The starting design was a 123-residue nanobody with no well-defined position on its target, an SGNH hydrolase-type esterase domain-containing protein from Bacillota. Every structure and binding outcome here was computed, not measured. Residues are numbered sequentially along each chain, not by an antibody scheme.

Target sequence: MIRGGKSMLKGNGKEYGFVHIKPLENSPLAGQDICILGSSVVYGEASGQEAVGEYLAARLSAKLTKEAVSGTTLVDDGSDSYIQRMQHKIDSRKHFSLFICQLSTNDATAGKPLGEISEGRELKDFDTSTVTGAVEYIICYAKQTWGCPVVFFTESRYDSAQYDAMVGRLRELRDKWDIGILDLWDNADFNNITDGERRLYMADDVHPTKAGYRDWWGPEIEKQLLAFI

Starting nanobody: EVQLVESGGGLVKPGGSLRLSCAASGRLSSSGSLAWFRQAPGKEREFVSAINGGGITNYADSVKGRFTISRDNAKNSLYLQMNSLRAEDTAVYYCAAIRIVLPKYRASQLRYWGQGTLVTVSS

Modelled complex:
Amino acid sequence: MIRGGKSMLKGNGKEYGFVHIKPLENSPLAGQDICILGSSVVYGEASGQEAVGEYLAARLSAKLTKEAVSGTTLVDDGSDSYIQRMQHKIDSRKHFSLFICQLSTNDATAGKPLGEISEGRELKDFDTSTVTGAVEYIICYAKQTWGCPVVFFTESRYDSAQYDAMVGRLRELRDKWDIGILDLWDNADFNNITDGERRLYMADDVHPTKAGYRDWWGPEIEKQLLAFI
Amino acid sequence: EVQLVESGGGLVKPGGSLRLSCAASGRLSSSGSLAWFRQAPGKEREFVSAINGGGITNYADSVKGRFTISRDNAKNSLYLQMNSLRAEDTAVYYCAAIRIVLPKYRASQLRYWGQGTLVTVSS
Repeated sequence: MIRGGKSMLKGNGKEYGFVHIKPLENSPLAGQDICILGSSVVYGEASGQEAVGEYLAARLSAKLTKEAVSGTTLVDDGSDSYIQRMQHKIDSRKHFSLFICQLSTNDATAGKPLGEISEGRELKDFDTSTVTGAVEYIICYAKQTWGCPVVFFTESRYDSAQYDAMVGRLRELRDKWDIGILDLWDNADFNNITDGERRLYMADDVHPTKAGYRDWWGPEIEKQLLAFI
Repeated sequence: EVQLVESGGGLVKPGGSLRLSCAASGRLSSSGSLAWFRQAPGKEREFVSAINGGGITNYADSVKGRFTISRDNAKNSLYLQMNSLRAEDTAVYYCAAIRIVLPKYRASQLRYWGQGTLVTVSS
């Protein structure tokens, strides 16, 4: 079983495991295939690899395809970028009812340029060396390849002007691309937790524990997703 | 947050035609699914036709060749052209929607519903 360096955190105790998640009755995604793309937060780096995708699959009775590699960026800056992995690691012929993408904190940490919204709507039009261009590429590719709605989810609040700018840009892109946004970042009530709760839910500023996913992020992401669909 | 309003129902003779419209308000995904269902008196609500954001259409066997579904994304509207109407087409017709792509359409999977419009086919 998982014995990683975060196993001693209270939020990763057995009492917070996903085994006891009760499925939602009459889930609109019951039996449907969903895809989730991301980095360490989708991978579950600090939670024994149980994260947003696993929570949603269990709650909504969906079948999960998960593509996640820690430390990777939206920006197409190497062989493991979101863009490279969505093209080479996710079966383009598979049916998905919904495509879910993490708005990566790694791009903010690495200081990737925000970039500009493109005038065009074709894959060749987007500057994938920038956050904005990469996000547009991911949206466009997912819509072309799987023909399904695209939603992004954001991080719970921490001190990052760079990530704040990325969230703002994502909202602007909603006007162009008709995407969904499952927003934890600018949700004041959601982020209004005690210091004790924060120590339980988060291994650091970015990475939830099992408790953080199951009891904090998961319910809120689920609520916003169900309101979207 | 999404509201659907049907119109175009009425009384028509067998063999006649009607065109139903569904006006949507709120944010509908261009990639999602829009559908028509119908419910005859004393029967369960049944699937009639659907169209997804990519233009892929689906029809119940009982209406194939007679009904044509279409959507106008600019007007945020869904239409059902009904030709060669029969008495058994008499029902309340409902517009329904969801923001995911579905391979099969069951009423339990649709999130947004209109109030319905009555179609009566009678001589």

Each round mutated the best design so far, called the template. Round 1, I98Y/R99K/L102G in CDR3, ranked worse than the start. Neither design had a reliable pose, so no contacts could explain the difference.

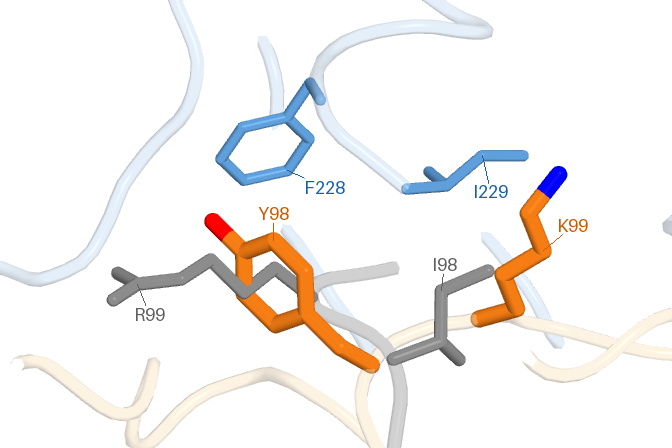
R99K and I98Y near target Phe228 and Ile229, with the old binder laid onto the new pose, old side chains in gray, new ones in orange and target residues in blue. Here and below, any dashes link polar atoms that lie close in one sampled model; the text follows the consensus of the predictions, so the two can differ.

In round 2, I100F/Y112P was predicted to impair binding. One CDR3 side chain became a larger aromatic and another a backbone-restricting proline, but the nanobody's placement remained too uncertain to interpret.

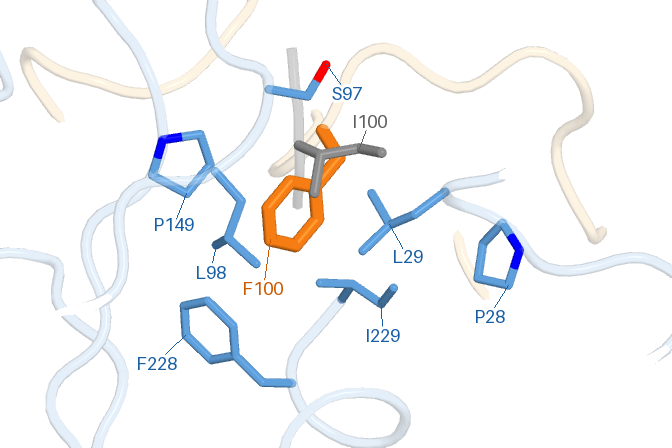
I100F with target Pro28, Leu29, Ser97 and Ile229 among its surroundings.

Round 3 brought S31A/R111L, which was less likely to bind, by the model. It removed a hydroxyl from CDR1 and a positive charge from CDR3, again without a settled pose.

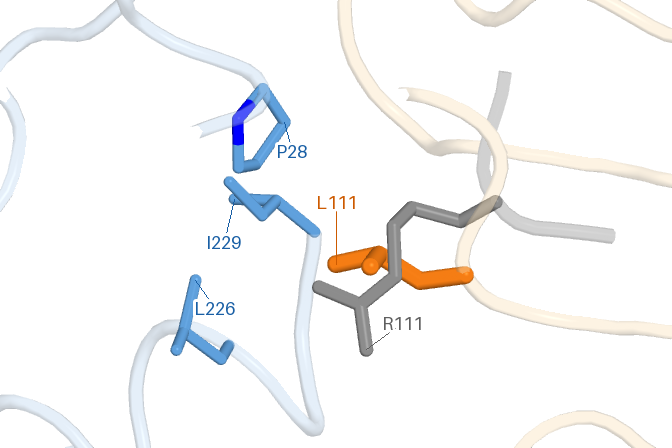
R111L beside target Pro28, Leu226 and Ile229.

V101A/R111S/Y112D, in round 4, was predicted to be deleterious. CDR3 became less bulky and more negative, no dependable interface emerged, and the start remained the template.

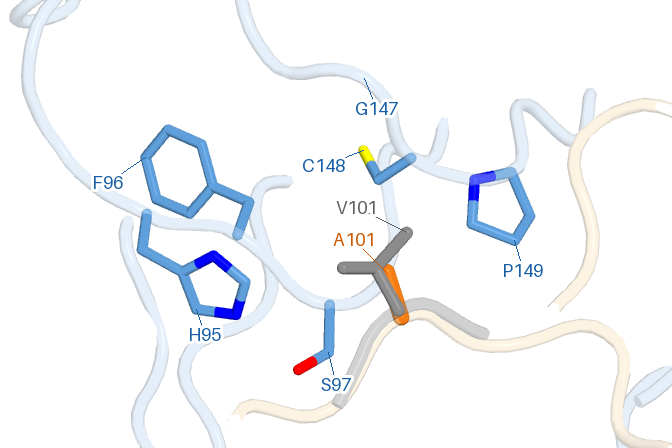
V101A near target His95 to Ser97 and Gly147 to Pro149.

Round 5, G54R/V101A/Q109N, was predicted to improve binding and became the template. A defined pose appeared. In CDR2, Arg54 packed against and hydrogen-bonded to target His95, using a reach that glycine lacks. In CDR3, the Ala101 backbone hydrogen-bonded to target Gln32, and Asn109 rested on target Pro28. All three new residues touched the target, so none could take sole credit, and V101A had already been part of an unfavorable combination.

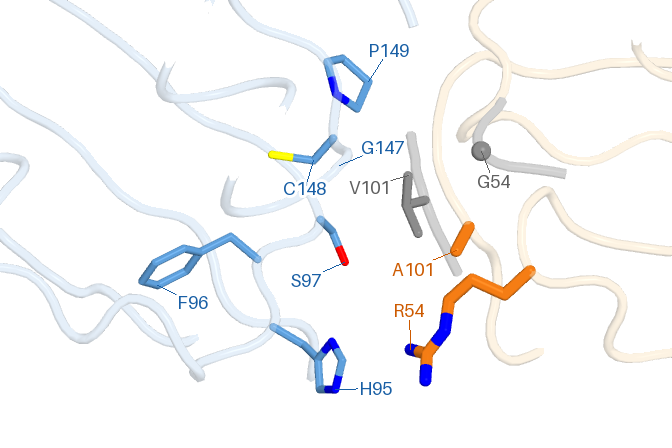
V101A and G54R with target His95 to Ser97 and Gly147 to Pro149.

In round 6, I98V/P103K ranked far worse. In the template's CDR3, Ile98 had packed against target Ile229 and Pro103 against target Gln32, whereas the variant could not be placed reliably. Trimming a hydrophobic contact while removing a rigid proline may have loosened the loop in this background.

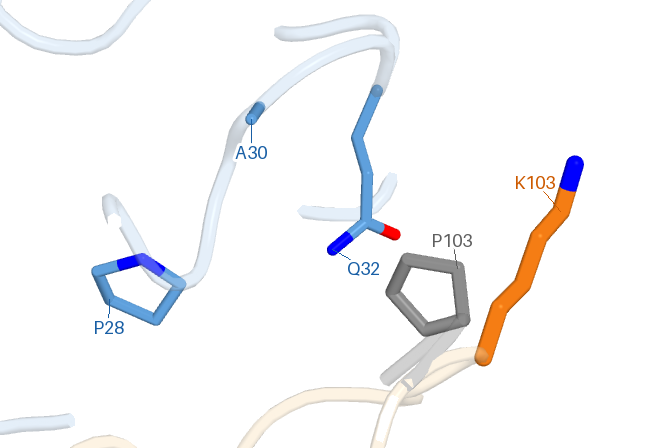
P103K laid onto the earlier pose, near target Pro28, Ala30 and Gln32.

Round 7, S31T/G53S/P103K, was predicted to be strongly deleterious. The binder's Ser31 had only grazed target Gly147, Cys148 and Pro149, Gly53 had no consistent contact, and Pro103 had lain against target Gln32. The defined pose vanished again. P103K was the mutation shared with round 6, though neither round tested it alone.

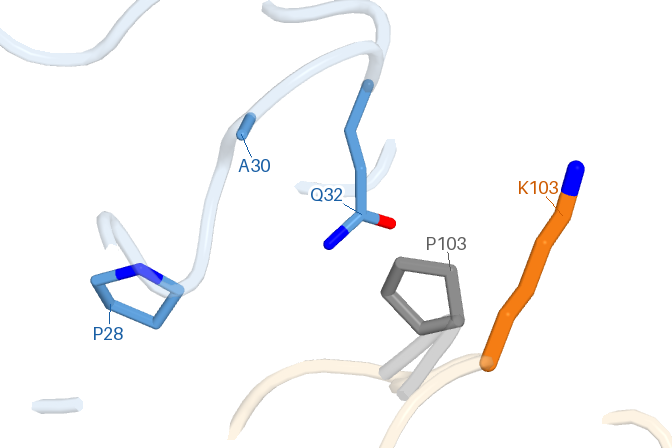
P103K in this variant, superposed on the earlier pose beside target Pro28, Ala30 and Gln32.

With R27K/L102W/Y112E, round 8 was far less likely to bind, by the model. Arg27 in CDR1 had hydrogen-bonded to the backbone of target Arg174 and Asp175. In CDR3, Leu102 had packed against target Pro28, and Tyr112 had hydrogen-bonded to the backbone of target Phe228. Altering these separate attachments together plausibly explained why no clear pose remained.

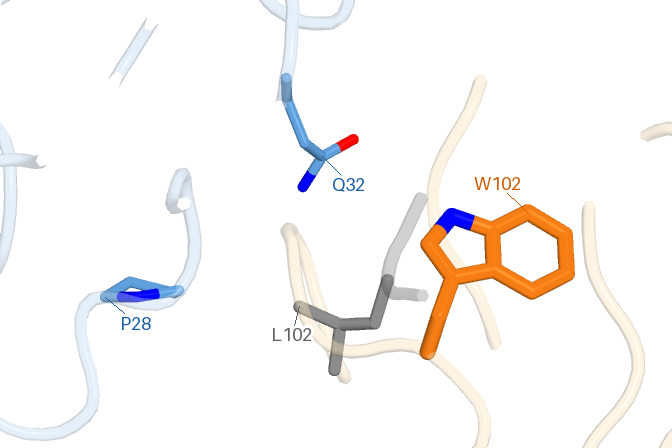
L102W laid onto the earlier pose, with target Pro28 and Gln32.

Round 9 introduced R99Y/A101L/L102S and was predicted to impair binding severely. The binder's Arg99 had formed a salt bridge with target Asp178, and had both packed against and hydrogen-bonded to the target's last residues, Phe228 and Ile229. Tyrosine removed that charge, leucine added bulk where Ala101 had approached target Gln32, and serine offered target Pro28 little nonpolar surface. Any of these could have unsettled the pose, which was no longer well defined.

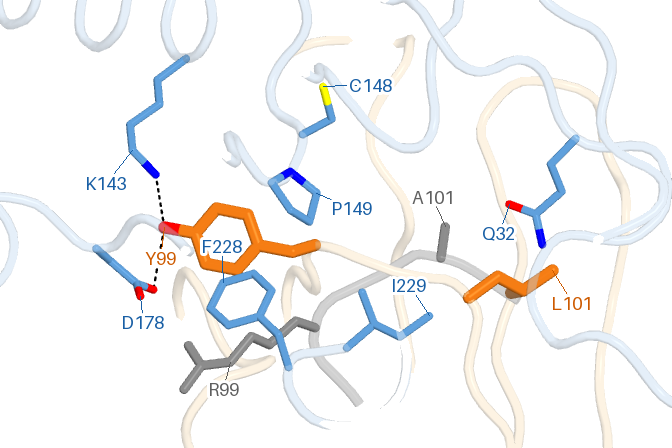
R99Y and A101L with target residues including Gln32, Cys148, Asp178, Phe228 and Ile229.

In round 10, I98V/L110F ranked far better and was carried forward. Local contacts did not explain the gain: Val98 only brushed target Ile229, where isoleucine had packed, and binder position 110 had no persistent contact before or after. The pose shifted, however. In CDR1, Ser30 gained backbone and side-chain hydrogen bonds to target Asp178, and Ser31 hydrogen-bonded to target Lys143. Meanwhile Arg54 lost its hydrogen bond to target His95, Arg99 its salt bridge, and Ile100 its packing against target Pro28. The mutations may have acted indirectly, reshaping CDR3 and reseating the nanobody.

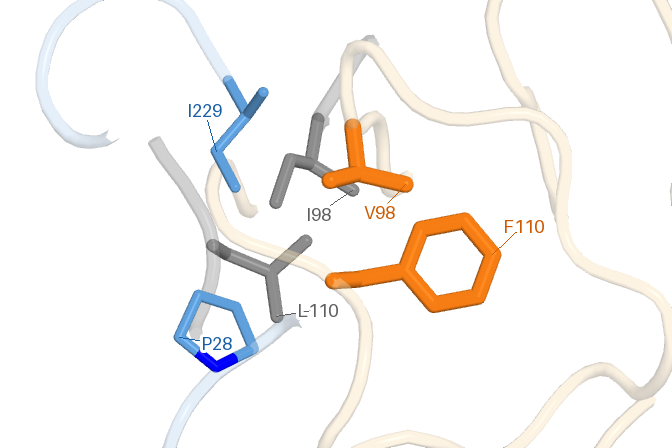
I98V and L110F with target Pro28 and Ile229.

Round 11, S31T/P103K/K104E, was predicted to be beneficial and supplied the next template. Thr31 gave up serine's hydrogen bond but extended its packing from target Cys148 and Pro149 to Lys143 and Gly147, consistent with a useful extra methyl group. Lys103 kept proline's contact with target His95 and exchanged packing against target Gln32 for a backbone hydrogen bond, perhaps because lysine has the amide hydrogen that proline lacks. Glu104 lightly touched target Gln32, whereas Lys104 had no steady partner.

Elsewhere, Ile100 regained target Pro28 and Leu102 settled against target Gln32, while Ser30 lost its side-chain bond to target Asp178. S31T and P103K had both featured in round 7, so their effects probably depended on the template and the accompanying mutations.

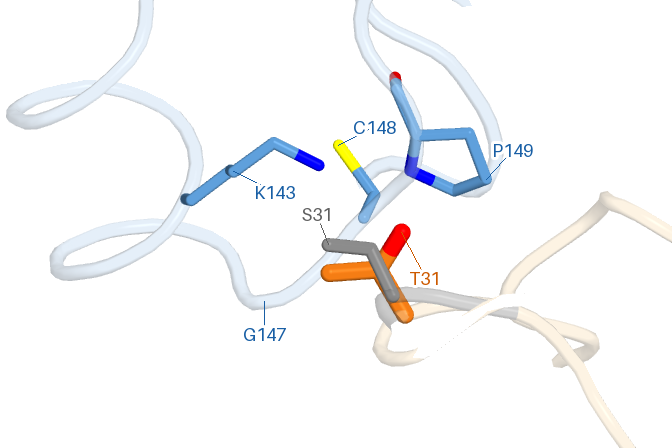
S31T beside target Lys143, Gly147, Cys148 and Pro149.

G32M/R111F, in round 12, ranked far worse. Gly32 in CDR1 had skimmed target Pro149, but methionine found no lasting contact. Phe111 retained arginine's packing against target Pro28 and Ile229, yet lost both packing and a hydrogen bond at target Leu226, whose backbone a phenyl ring cannot engage as arginine does. Thr31 also lost target Gly147. The Arg99 salt bridge to target Asp178 returned without rescuing the design.

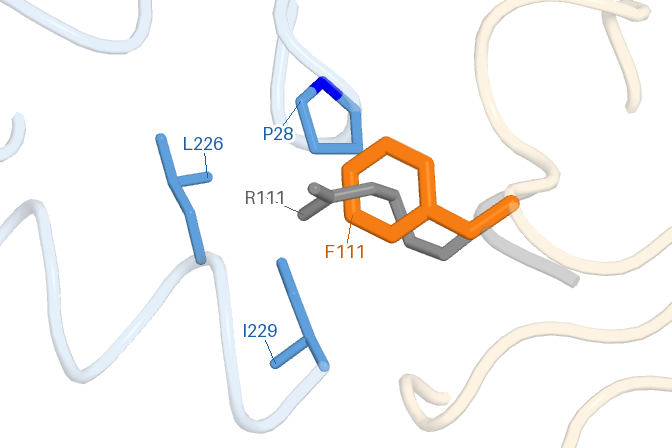
R111F with target Pro28, Leu226 and Ile229.

Round 13, R99T/I100V/R111L, was predicted to be highly deleterious. All three original residues had packed against target Ile229, with Ile100 also covering target Pro28, Leu29 and Ser97, and both arginines hydrogen-bonding to the target backbone. The variant sat differently, with Val100 on target Ala188 and Asn192, Thr99 just reaching target Ala188, and Leu111 on target Arg157. The shorter side chains apparently could not hold the original site.

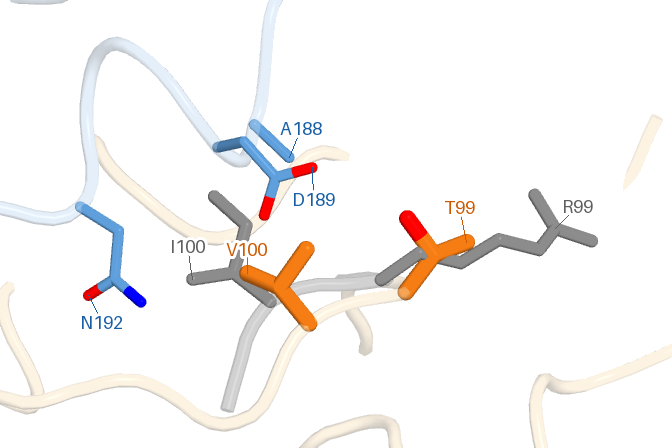
I100V and R99T near target Ala188, Asp189 and Asn192, with the old binder laid onto the new pose.

In round 14, T31Y/V98F/A101H made binding far less likely, by the model. Thr31 had fitted against the target loop around Cys148, and Val98 by now packed against target Ile229. Ala101 had nestled against target Ser97 and Cys148, its backbone hydrogen-bonding to target His95 and Ser97. With rings at all three positions, no reliable pose was found, suggesting too little room at one or more of them.

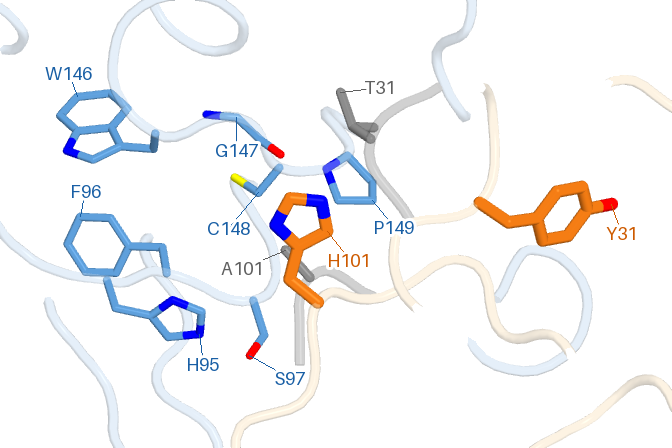
A101H and T31Y near target His95 to Ser97 and Trp146 to Pro149.

Round 15, T31L/K103E/E104D, was predicted to impair binding. Leu31 kept none of threonine's packing, suggesting that shape mattered more there than hydrophobicity. Glu103 still lay against target His95 but lost the backbone hydrogen bond to target Gln32, and the shorter Asp104 lost its faint contact with that residue. Ile100 also slipped off target Pro28.

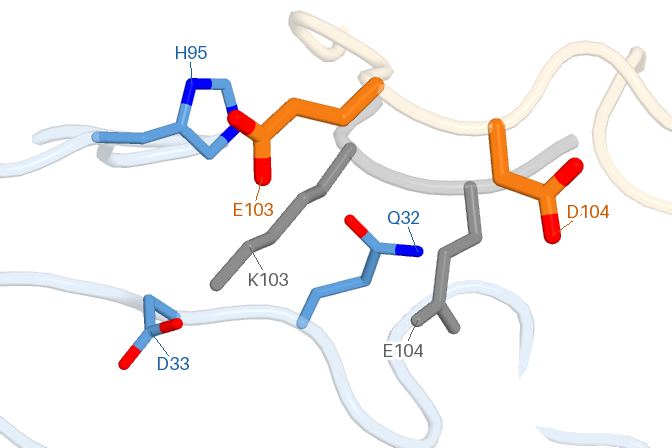
K103E and E104D with target Gln32, Asp33 and His95.

The best design was therefore that of round 11, carrying S31T/G54R/I98V/V101A/P103K/K104E/Q109N/L110F. It ranked far better than the start and had a confidently predicted interface.

Final nanobody: EVQLVESGGGLVKPGGSLRLSCAASGRLSSTGSLAWFRQAPGKEREFVSAINGRGITNYADSVKGRFTISRDNAKNSLYLQMNSLRAEDTAVYYCAAVRIALKEYRASNFRYWGQGTLVTVSS

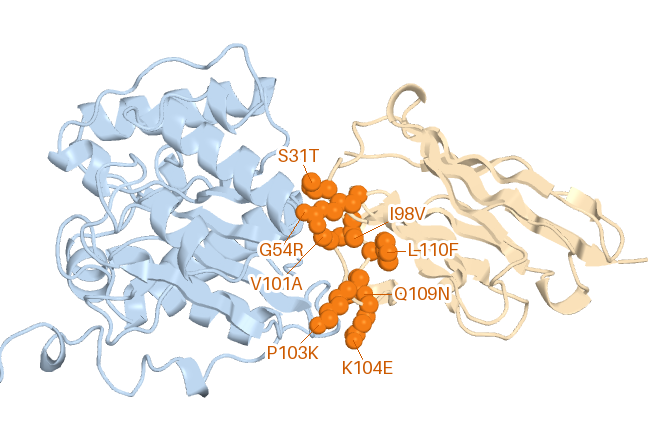
The final complex, with the target in pale blue, the binder in pale orange and side chains that differ from the start as orange spheres.

Overall, the predictions favored an interface carried by CDR3. At its center, hydrophobic Ile100 lay among target Pro28, Leu29, Ser97 and Ile229, with Val98 also meeting that last residue. Arg99 and Arg111 combined long packing surfaces with hydrogen bonds to the backbone of target Phe228 and Leu226, respectively. Small Ala101 brought the binder backbone close to target His95 and Ser97, Leu102 and the Lys103 backbone engaged target Gln32, and polar Asn109 bonded to the backbone of target Pro28. Phe110 accompanied a large predicted gain without a steady contact of its own.

Around this core, the model favored compact Thr31 against the target's Gly147 to Pro149 loop, a long hydrogen-bond donor in Arg54 reaching the backbone of target Gln144 and Thr145, and Arg27 and Ser29 meeting target Asp178. It disfavored combinations that put bulky residues at binder positions 31, 32, 98 or 101, or that replaced Arg99, Ile100, Leu102 or Arg111. Since no mutation was tested alone, these preferences remained inferences, but they pointed toward close fit and backbone hydrogen bonding more than toward a salt bridge to target Asp178.